# Design review of a minibinder against an IS110 family transposase

Target, an IS110 family transposase from Pseudomonadota (possibly a single domain): MSHFYLGIDVSKAKLDCALRLSNGKFRAKVVPNSLEGFTALLTWLNAQKAESVQVCMEATGIYWEDVAQHLATNGLTVSVVNPAQIKAYGASRLTRSKTDMVDAKLIADFCAERKPSAWQPRCEAEVTLR

Starting binder, 78 residues: GYNLEIRFRNKGGELIIPIPLATDDERYARLFAEYAARELIVYAEFYLSGQMTEAELQEQIREVEERVARRAAREVNQ

Predicted complex (target, then binder):
Amino acid sequence: MSHFYLGIDVSKAKLDCALRLSNGKFRAKVVPNSLEGFTALLTWLNAQKAESVQVCMEATGIYWEDVAQHLATNGLTVSVVNPAQIKAYGASRLTRSKTDMVDAKLIADFCAERKPSAWQPRCEAEVTLR
Amino acid sequence: GYNLEIRFRNKGGELIIPIPLATDDERYARLFAEYAARELIVYAEFYLSGQMTEAELQEQIREVEERVARRAAREVNQ
Repeated sequence: MSHFYLGIDVSKAKLDCALRLSNGKFRAKVVPNSLEGFTALLTWLNAQKAESVQVCMEATGIYWEDVAQHLATNGLTVSVVNPAQIKAYGASRLTRSKTDMVDAKLIADFCAERKPSAWQPRCEAEVTLR
Repeated sequence: GYNLEIRFRNKGGELIIPIPLATDDERYARLFAEYAARELIVYAEFYLSGQMTEAELQEQIREVEERVARRAAREVNQ
């Protein structure tokens, strides 16, 4: 049974996606952070013929919300993780290179090793501005 | 100034984050409120589920406030 782990480094304009295969190698894709890009990502993932893919991204800023919701709605397991945990994980691995794709691979490795719970916001938020 | 209160609630409890804002700009205050609620909801869930300590939560709140303040200010000016 093939279980793949996808790390996504999310920015305003783009998603750097690193798919960690069962043999530990990576396949990379960069798509726009837009509905068109989400569609391209899903098509690309389907072409990988994985039985399951767990997606992981950091809860940094707001630009992750749309892709997380879109992927979850399309049946993927999505984990949105505490940035402090990713930072600590990266420090423990003594990572020296800081590119968006290196960060995406780090997130994928975190997902494979720590297997974070699936994201579903269970909190309701009530805003009062006076 | 505006006073912002964001109340997060799930089956396990309630978290209230009060944020006084020094601005009189209503557009800024509403953008700040929207972005803060969106970013903090994940940390609220981590905290209410016991996956984050209060010290970690307070650090994340501070970092979110800084990011949201810069973003909201930028969008009001453009």

The site had two parts. The target's terminal strand, Glu124 to Arg130, paired backbone to backbone with the binder's strand. The binder's first helix lay against target Arg122 and Cys123 and a neighbouring patch that included Ala59, Ile62, Trp64 and Val81 to Pro83.

All structures and binding outcomes here are a model's predictions, not measurements. Each candidate was made from, and compared with, the best design so far, called the parent.

1. A29V enlarged an alanine in the binder's first helix that rested against target Leu129. The prediction was that this mutation would impair engagement with the target, and the parent was kept. No reliable pose emerged, but a branched valine may have been too bulky for the space beside the leucine.

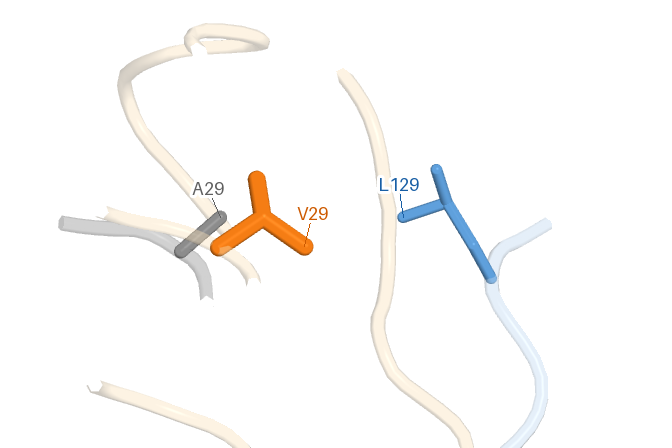
Binder mutation A29V beside target Leu129, with the old side chain gray, the new one orange and the target blue. These views use one predicted model apiece and draw its polar contacts as dashes; the text follows the consensus of the predictions, so the two can differ.

2. E45R/R67M changed both binder helices. Glu45 had formed a salt bridge with target Arg122 and a hydrogen bond to the Cys123 backbone, while Arg67 only grazed target Gly61. Compared with the parent, the pair produced looser predicted binding. The candidate could not be placed with confidence. Charge reversal beside target Arg122 was a plausible cause, though it was not tested alone.

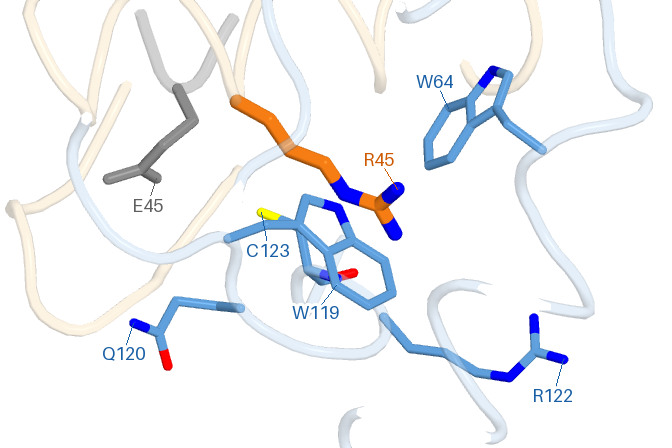
Binder mutation E45R with target Trp64, Trp119, Gln120, Arg122 and Cys123.

3. Y2A/A29I altered binder residues that both lay against target Leu129, with Tyr2 also reaching target Arg130. In modelled binding, the candidate was inferior to the parent. Its pose was uncertain. Removing the aromatic ring could have uncovered the leucine, and the isoleucine could have crowded it, as suspected for valine.

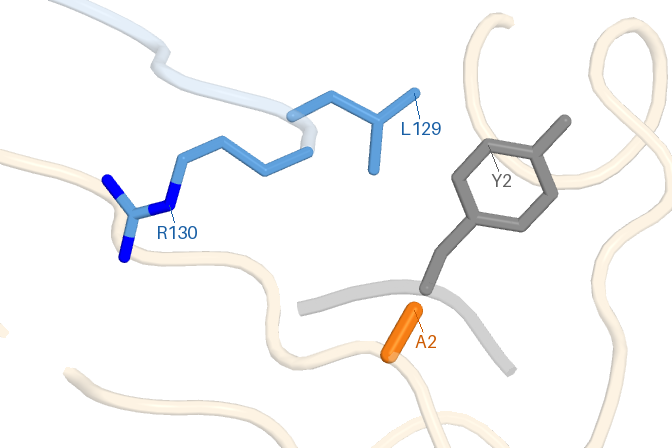
Binder mutation Y2A, laid onto the parent's pose, with target Leu129 and Arg130.

4. N3S/I6L changed the binder's strand, where Asn3 shared a backbone hydrogen bond with target Arg130 and Ile6 lightly brushed target Glu126 and Val127. The predicted outcome was essentially no change, so the parent stayed. There was no dependable pose to inspect, but backbone pairing can survive a side-chain swap, and leucine is chemically close to isoleucine.

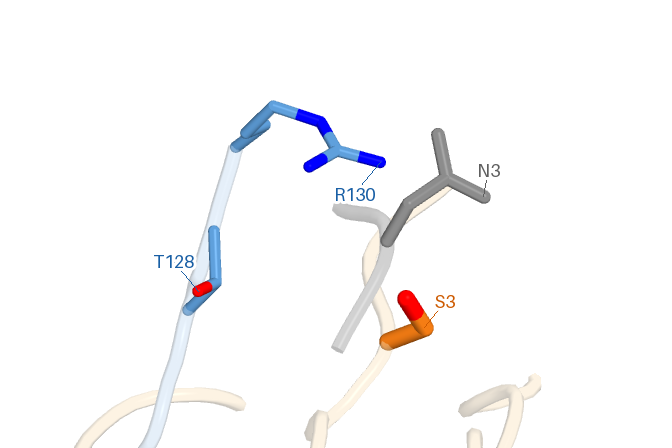
Binder mutation N3S, laid onto the parent's pose, with target Thr128 and Arg130.

5. L48V/R71I replaced binder Leu48, in marginal contact with target Cys123, and Arg71, which leaned on target Ile62 from the second helix. With these mutations introduced, predicted affinity fell. The new contacts were unresolved. Both replacements are beta-branched and may have destabilized their helices, but neither could be singled out.

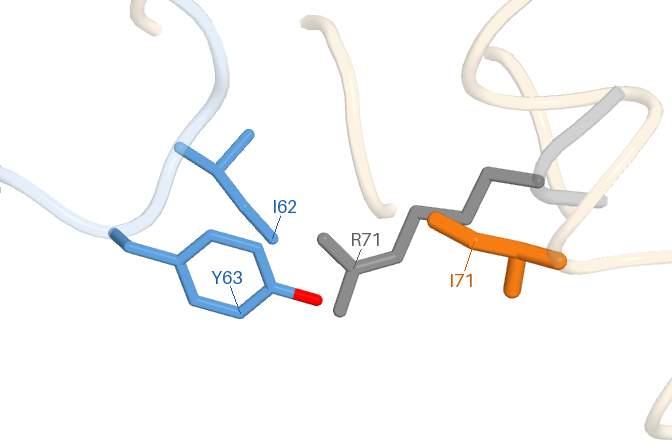
Binder mutation R71I, laid onto the parent's pose, with target Ile62 and Tyr63.

6. N3E put an acid at the binder strand position whose backbone paired with target Arg130. Engagement was expected to be preserved with this mutation, and the parent was retained. Glu3 made the same backbone hydrogen bond and no salt bridge, which suggested that the side chain mattered little here.

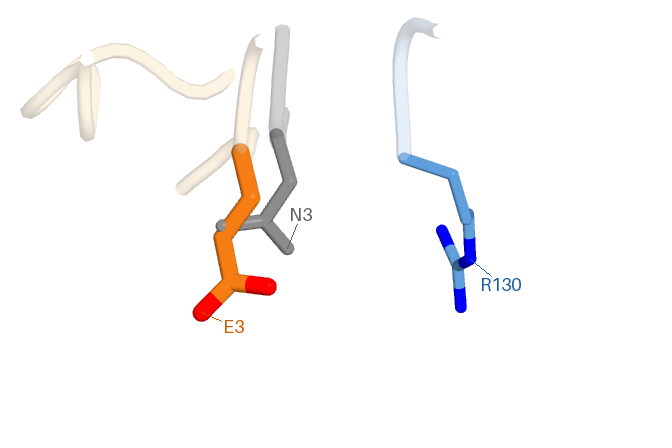
Binder mutation N3E beside target Arg130.

7. N3E/E45T combined that mutation opposite target Arg130 with replacement of binder Glu45, the partner of target Arg122 and Cys123. Set against the parent, it produced roughly equivalent computed binding and was not adopted. No trustworthy pose was obtained. Since threonine is uncharged, the salt bridge appeared dispensable, at least with a small polar residue in its place.

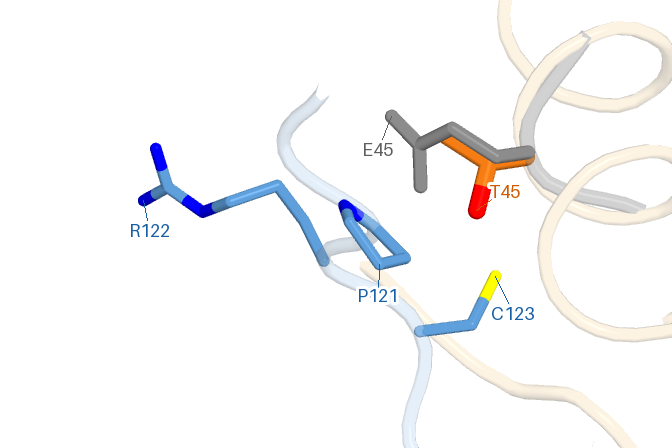
Binder mutation E45T with target Pro121, Arg122 and Cys123.

8. Y35L replaced a tyrosine in the binder's first helix that had no consistent target contact. For predicted binding, this left the candidate on par with the parent, which stayed. Leu35 made no lasting contact either. Binder Glu45 gained contact with target Pro121 and a hydrogen bond to the Arg122 backbone, while binder Tyr2 and Glu39 lost target Arg130 and Gly61, respectively. These shifts may have offset one another.

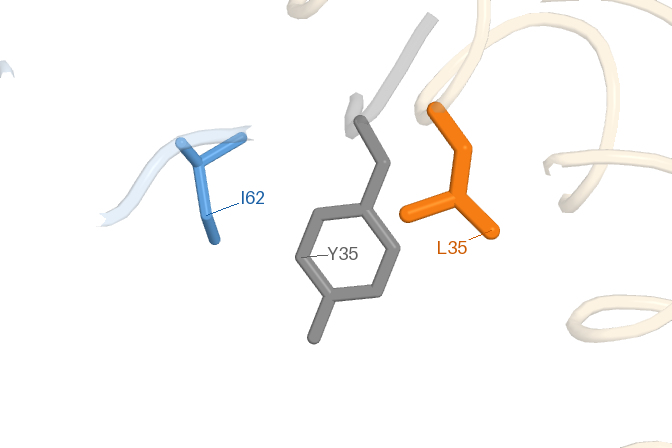
Binder mutation Y35L with target Ile62.

9. A44S/F46W changed the binder's first helix, where Ala44 scarcely reached target Cys123 and Phe46 sat against target Val81 and Asn82. The modelled outcome was a decline in binding. No pose was convincing. Tryptophan may have been too large for this patch, although serine could also have weakened the helix.

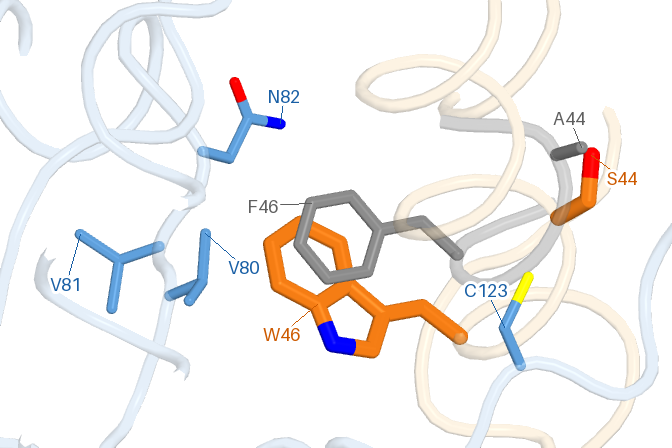
Binder mutations A44S/F46W with target Val80, Val81, Asn82 and Cys123.

10. A29F/L48A enlarged binder Ala29, against target Leu129, and trimmed binder Leu48, at the fringe of target Cys123. With both in place, computed affinity dropped. The binding geometry was unclear. The result agreed with limited room at position 29, but losing Leu48 might also have contributed.

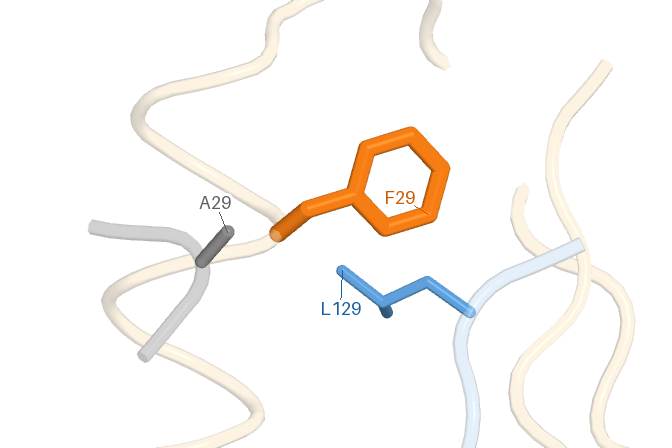
Binder mutation A29F beside target Leu129.

11. R7K/E39H replaced binder Arg7, backbone-paired with target Glu126, and Glu39, which lay against target Gly61 and Ile62. On taking these mutations, the binder was predicted to engage the target less well. Without a credible pose, contacts could not explain the loss. Histidine beside the target loop was the larger chemical change, but its effect was not isolated.

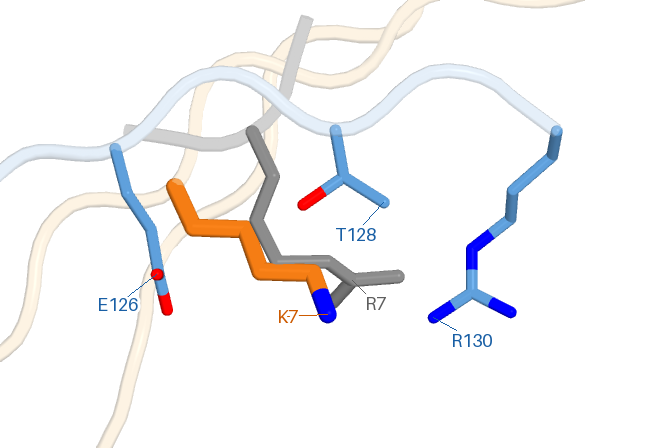
Binder mutation R7K with target Glu126, Thr128 and Arg130.

12. N3E/N10Q changed both ends of the binder's strand, where Asn3 paired with target Arg130 and Asn10 touched target Cys123. Relative to the parent, it gave about equal predicted binding and was not carried forward. Glu3 kept the backbone bond, but Gln10 had no stable contact. Binder Glu5 gained a salt bridge to target Arg130 and binder Ala37 met target Val127, while packing was lost elsewhere at target Ile62, Cys123 and Arg130. Gains and losses presumably balanced.

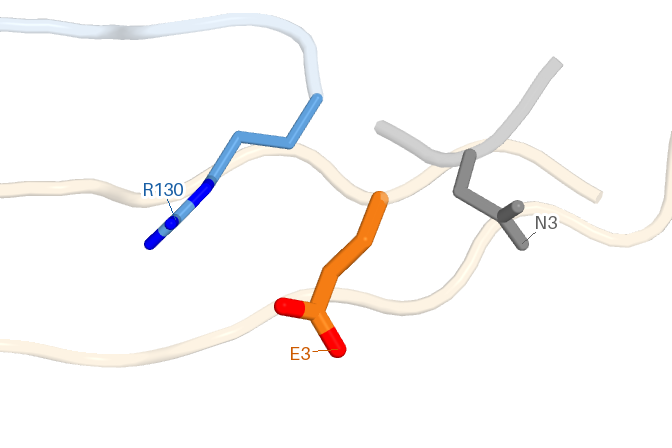
Binder mutation N3E beside target Arg130, with the parent laid onto the candidate's pose.

13. F46M replaced the ring in the binder's first helix that rested on target Val81 and Asn82. In terms of predicted binding, the candidate was superior, and it became the parent. Met46 kept those contacts and also reached target Val80. Elsewhere, contacts shifted in both directions: binder Leu4 gained target Val127, for example, while binder Glu39 lost target Ile62. A flexible, unbranched side chain probably fitted this surface better than a rigid ring, consistent with the tryptophan candidate.

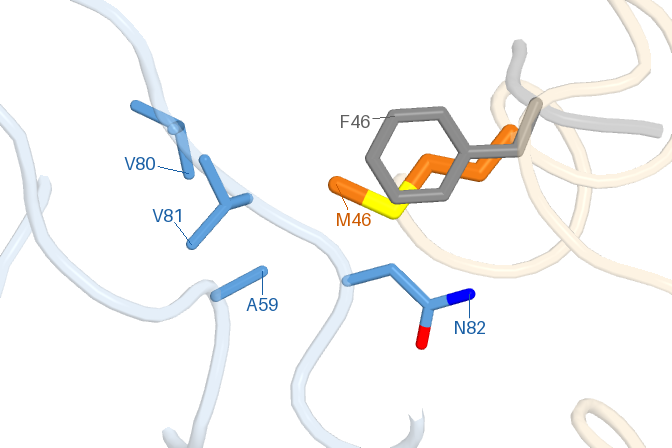
Binder mutation F46M with target Ala59, Val80, Val81 and Asn82.

14. I41R put a charge in the binder's first helix, where Ile41 now lay against target Ala125 and Val127. The predicted outcome was a large improvement, and this candidate became the parent. Arg41 sat near the like charge of target Arg122, which by itself did not explain the gain. However, binder Glu39 regained target Ile62, binder Val42 met target Ala59, and binder Glu45 bonded to the target's Cys123 backbone. The binder's strand lost some packing, but its Arg7 was no longer close to target Arg130. Better seating of the helix may have outweighed any new repulsion.

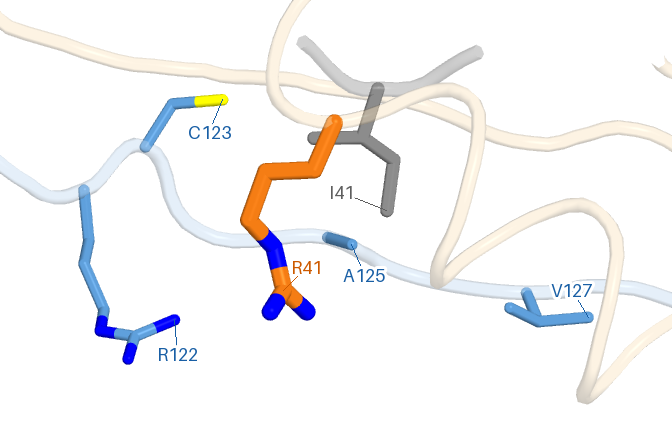
Binder mutation I41R with target Arg122, Cys123, Ala125 and Val127.

15. E56P replaced a glutamate early in the binder's second helix that hydrogen-bonded to target Asn82 and touched Ala84. With proline introduced, predicted affinity fell sharply, and the parent stood. The complex could not be modelled with confidence. Proline's side chain cannot form that hydrogen bond, and its ring may also have altered the local backbone.

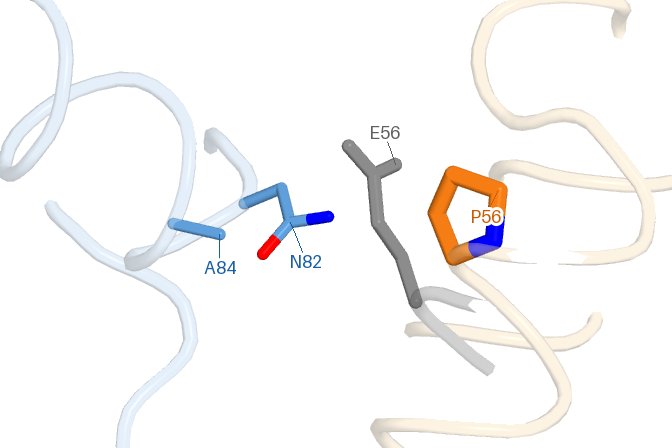
Binder mutation E56P with target Asn82 and Ala84.

16. N3E/E45D changed binder Asn3, paired with target Arg130, and shortened Glu45, which contacted target Arg122 and Cys123 and bonded to the latter's backbone. The pair was predicted to enhance engagement, and both mutations were carried forward. The new residues made the same contacts as the old, leaving the gain unexplained. N3E had been neutral in an earlier parent, so a snugger fit of aspartate was plausible, but E45D was never tested alone.

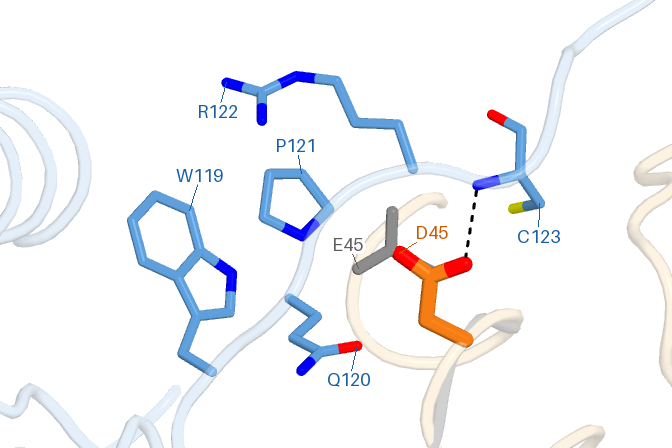
Binder mutation E45D with target Trp119, Gln120, Pro121, Arg122 and Cys123.

17. R38E/Y43F altered the binder's first helix. Arg38 had formed a salt bridge with target Glu65, and Tyr43 had both touched target Ala59 and hydrogen-bonded to its backbone. Compared with the parent, the pair produced far looser modelled binding and was dropped. Glu38 now faced a like charge, while Phe43 contacted target Ala59 and Pro83 without the hydrogen bond. The charge reversal, the missing hydroxyl or both could have been responsible.

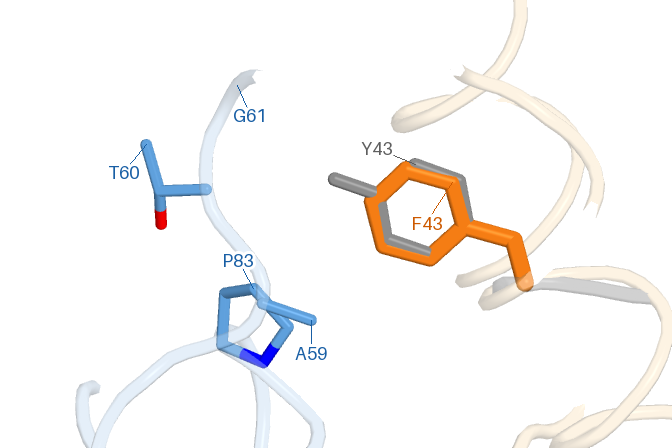
Binder mutation Y43F with target Ala59, Thr60, Gly61 and Pro83.

18. N10D/Q51E turned two binder amides into acids. Asn10 in the strand only skimmed target Cys123, and Gln51, in the loop between the helices, bonded through its backbone to target Asn82. In computed binding, the candidate surpassed the parent and replaced it. Asp10 settled against target Cys123, and Glu51 extended its backbone hydrogen bonding to target Gln85. Either closer contact might have helped.

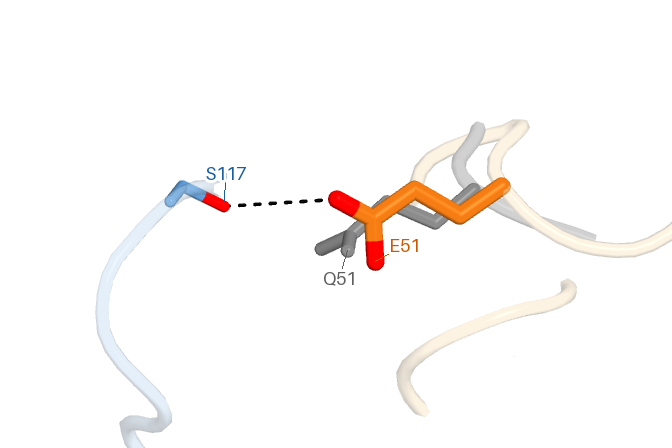
Binder mutation Q51E with target Ser117.

19. I6Y/R71M changed two binder residues with only glancing contacts, Ile6 at target Glu126 and Val127, and Arg71 at target Ile62. The predicted outcome was a steep decline, and the parent was kept. No reliable pose was found, and such light contacts did not account for the loss. Tyrosine may have disturbed the binder's own packing beneath the strand, though both candidates that replaced Arg71 fared worse.

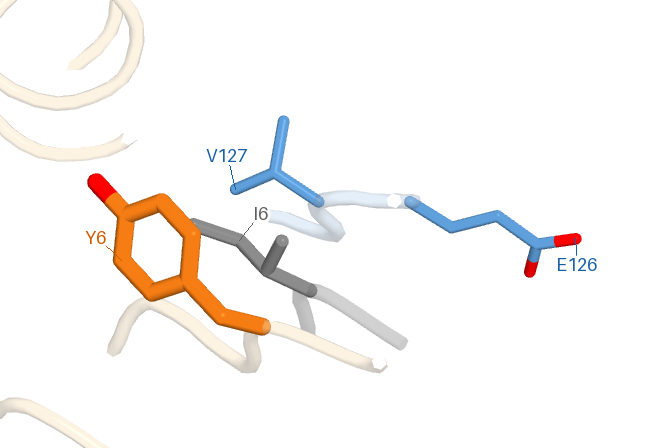
Binder mutation I6Y with target Glu126 and Val127.

The best design was candidate 18, carrying N3E/N10D/I41R/E45D/F46M/Q51E. It was predicted to bind far better than the start, with a confidently modelled interface.

Final binder: GYELEIRFRDKGGELIIPIPLATDDERYARLFAEYAARELRVYADMYLSGEMTEAELQEQIREVEERVARRAAREVNQ

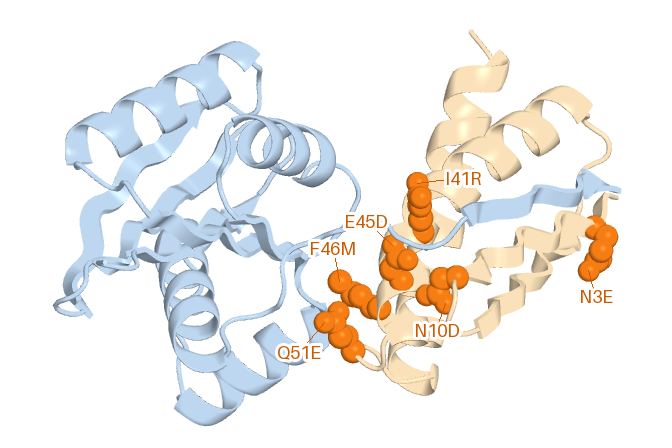
The whole final complex, with the target pale blue, the binder pale orange and side chains that differ from the start as orange spheres.

The predictions favored a binder whose strand paired with target Glu124 to Arg130 through the backbones of positions 3, 5, 7 and 9, with Tyr2, Leu4 and a small Ala29 gathered around target Leu129. Position 3 tolerated different polar side chains. In the first helix, the individually supported gains were flexible Met46 against target Val81 and Asn82, and Arg41, which in the final model hydrogen-bonded to the target's Cys123 backbone. Acids at binder positions 10, 45 and 51 were favored as members of paired mutations.

The predictions also favored keeping binder Arg38 opposite target Glu65, the Tyr43 hydroxyl at the target's Ala59 backbone, and Glu56 at target Asn82, although the first two were only tested together. They disfavored larger residues at binder position 29 and proline at 56. On the weaker evidence of paired mutations, the main things to avoid were arginine at 45, histidine at 39, bulky aromatics such as Tyr6 or Trp46, and replacement of Leu48 or Arg71.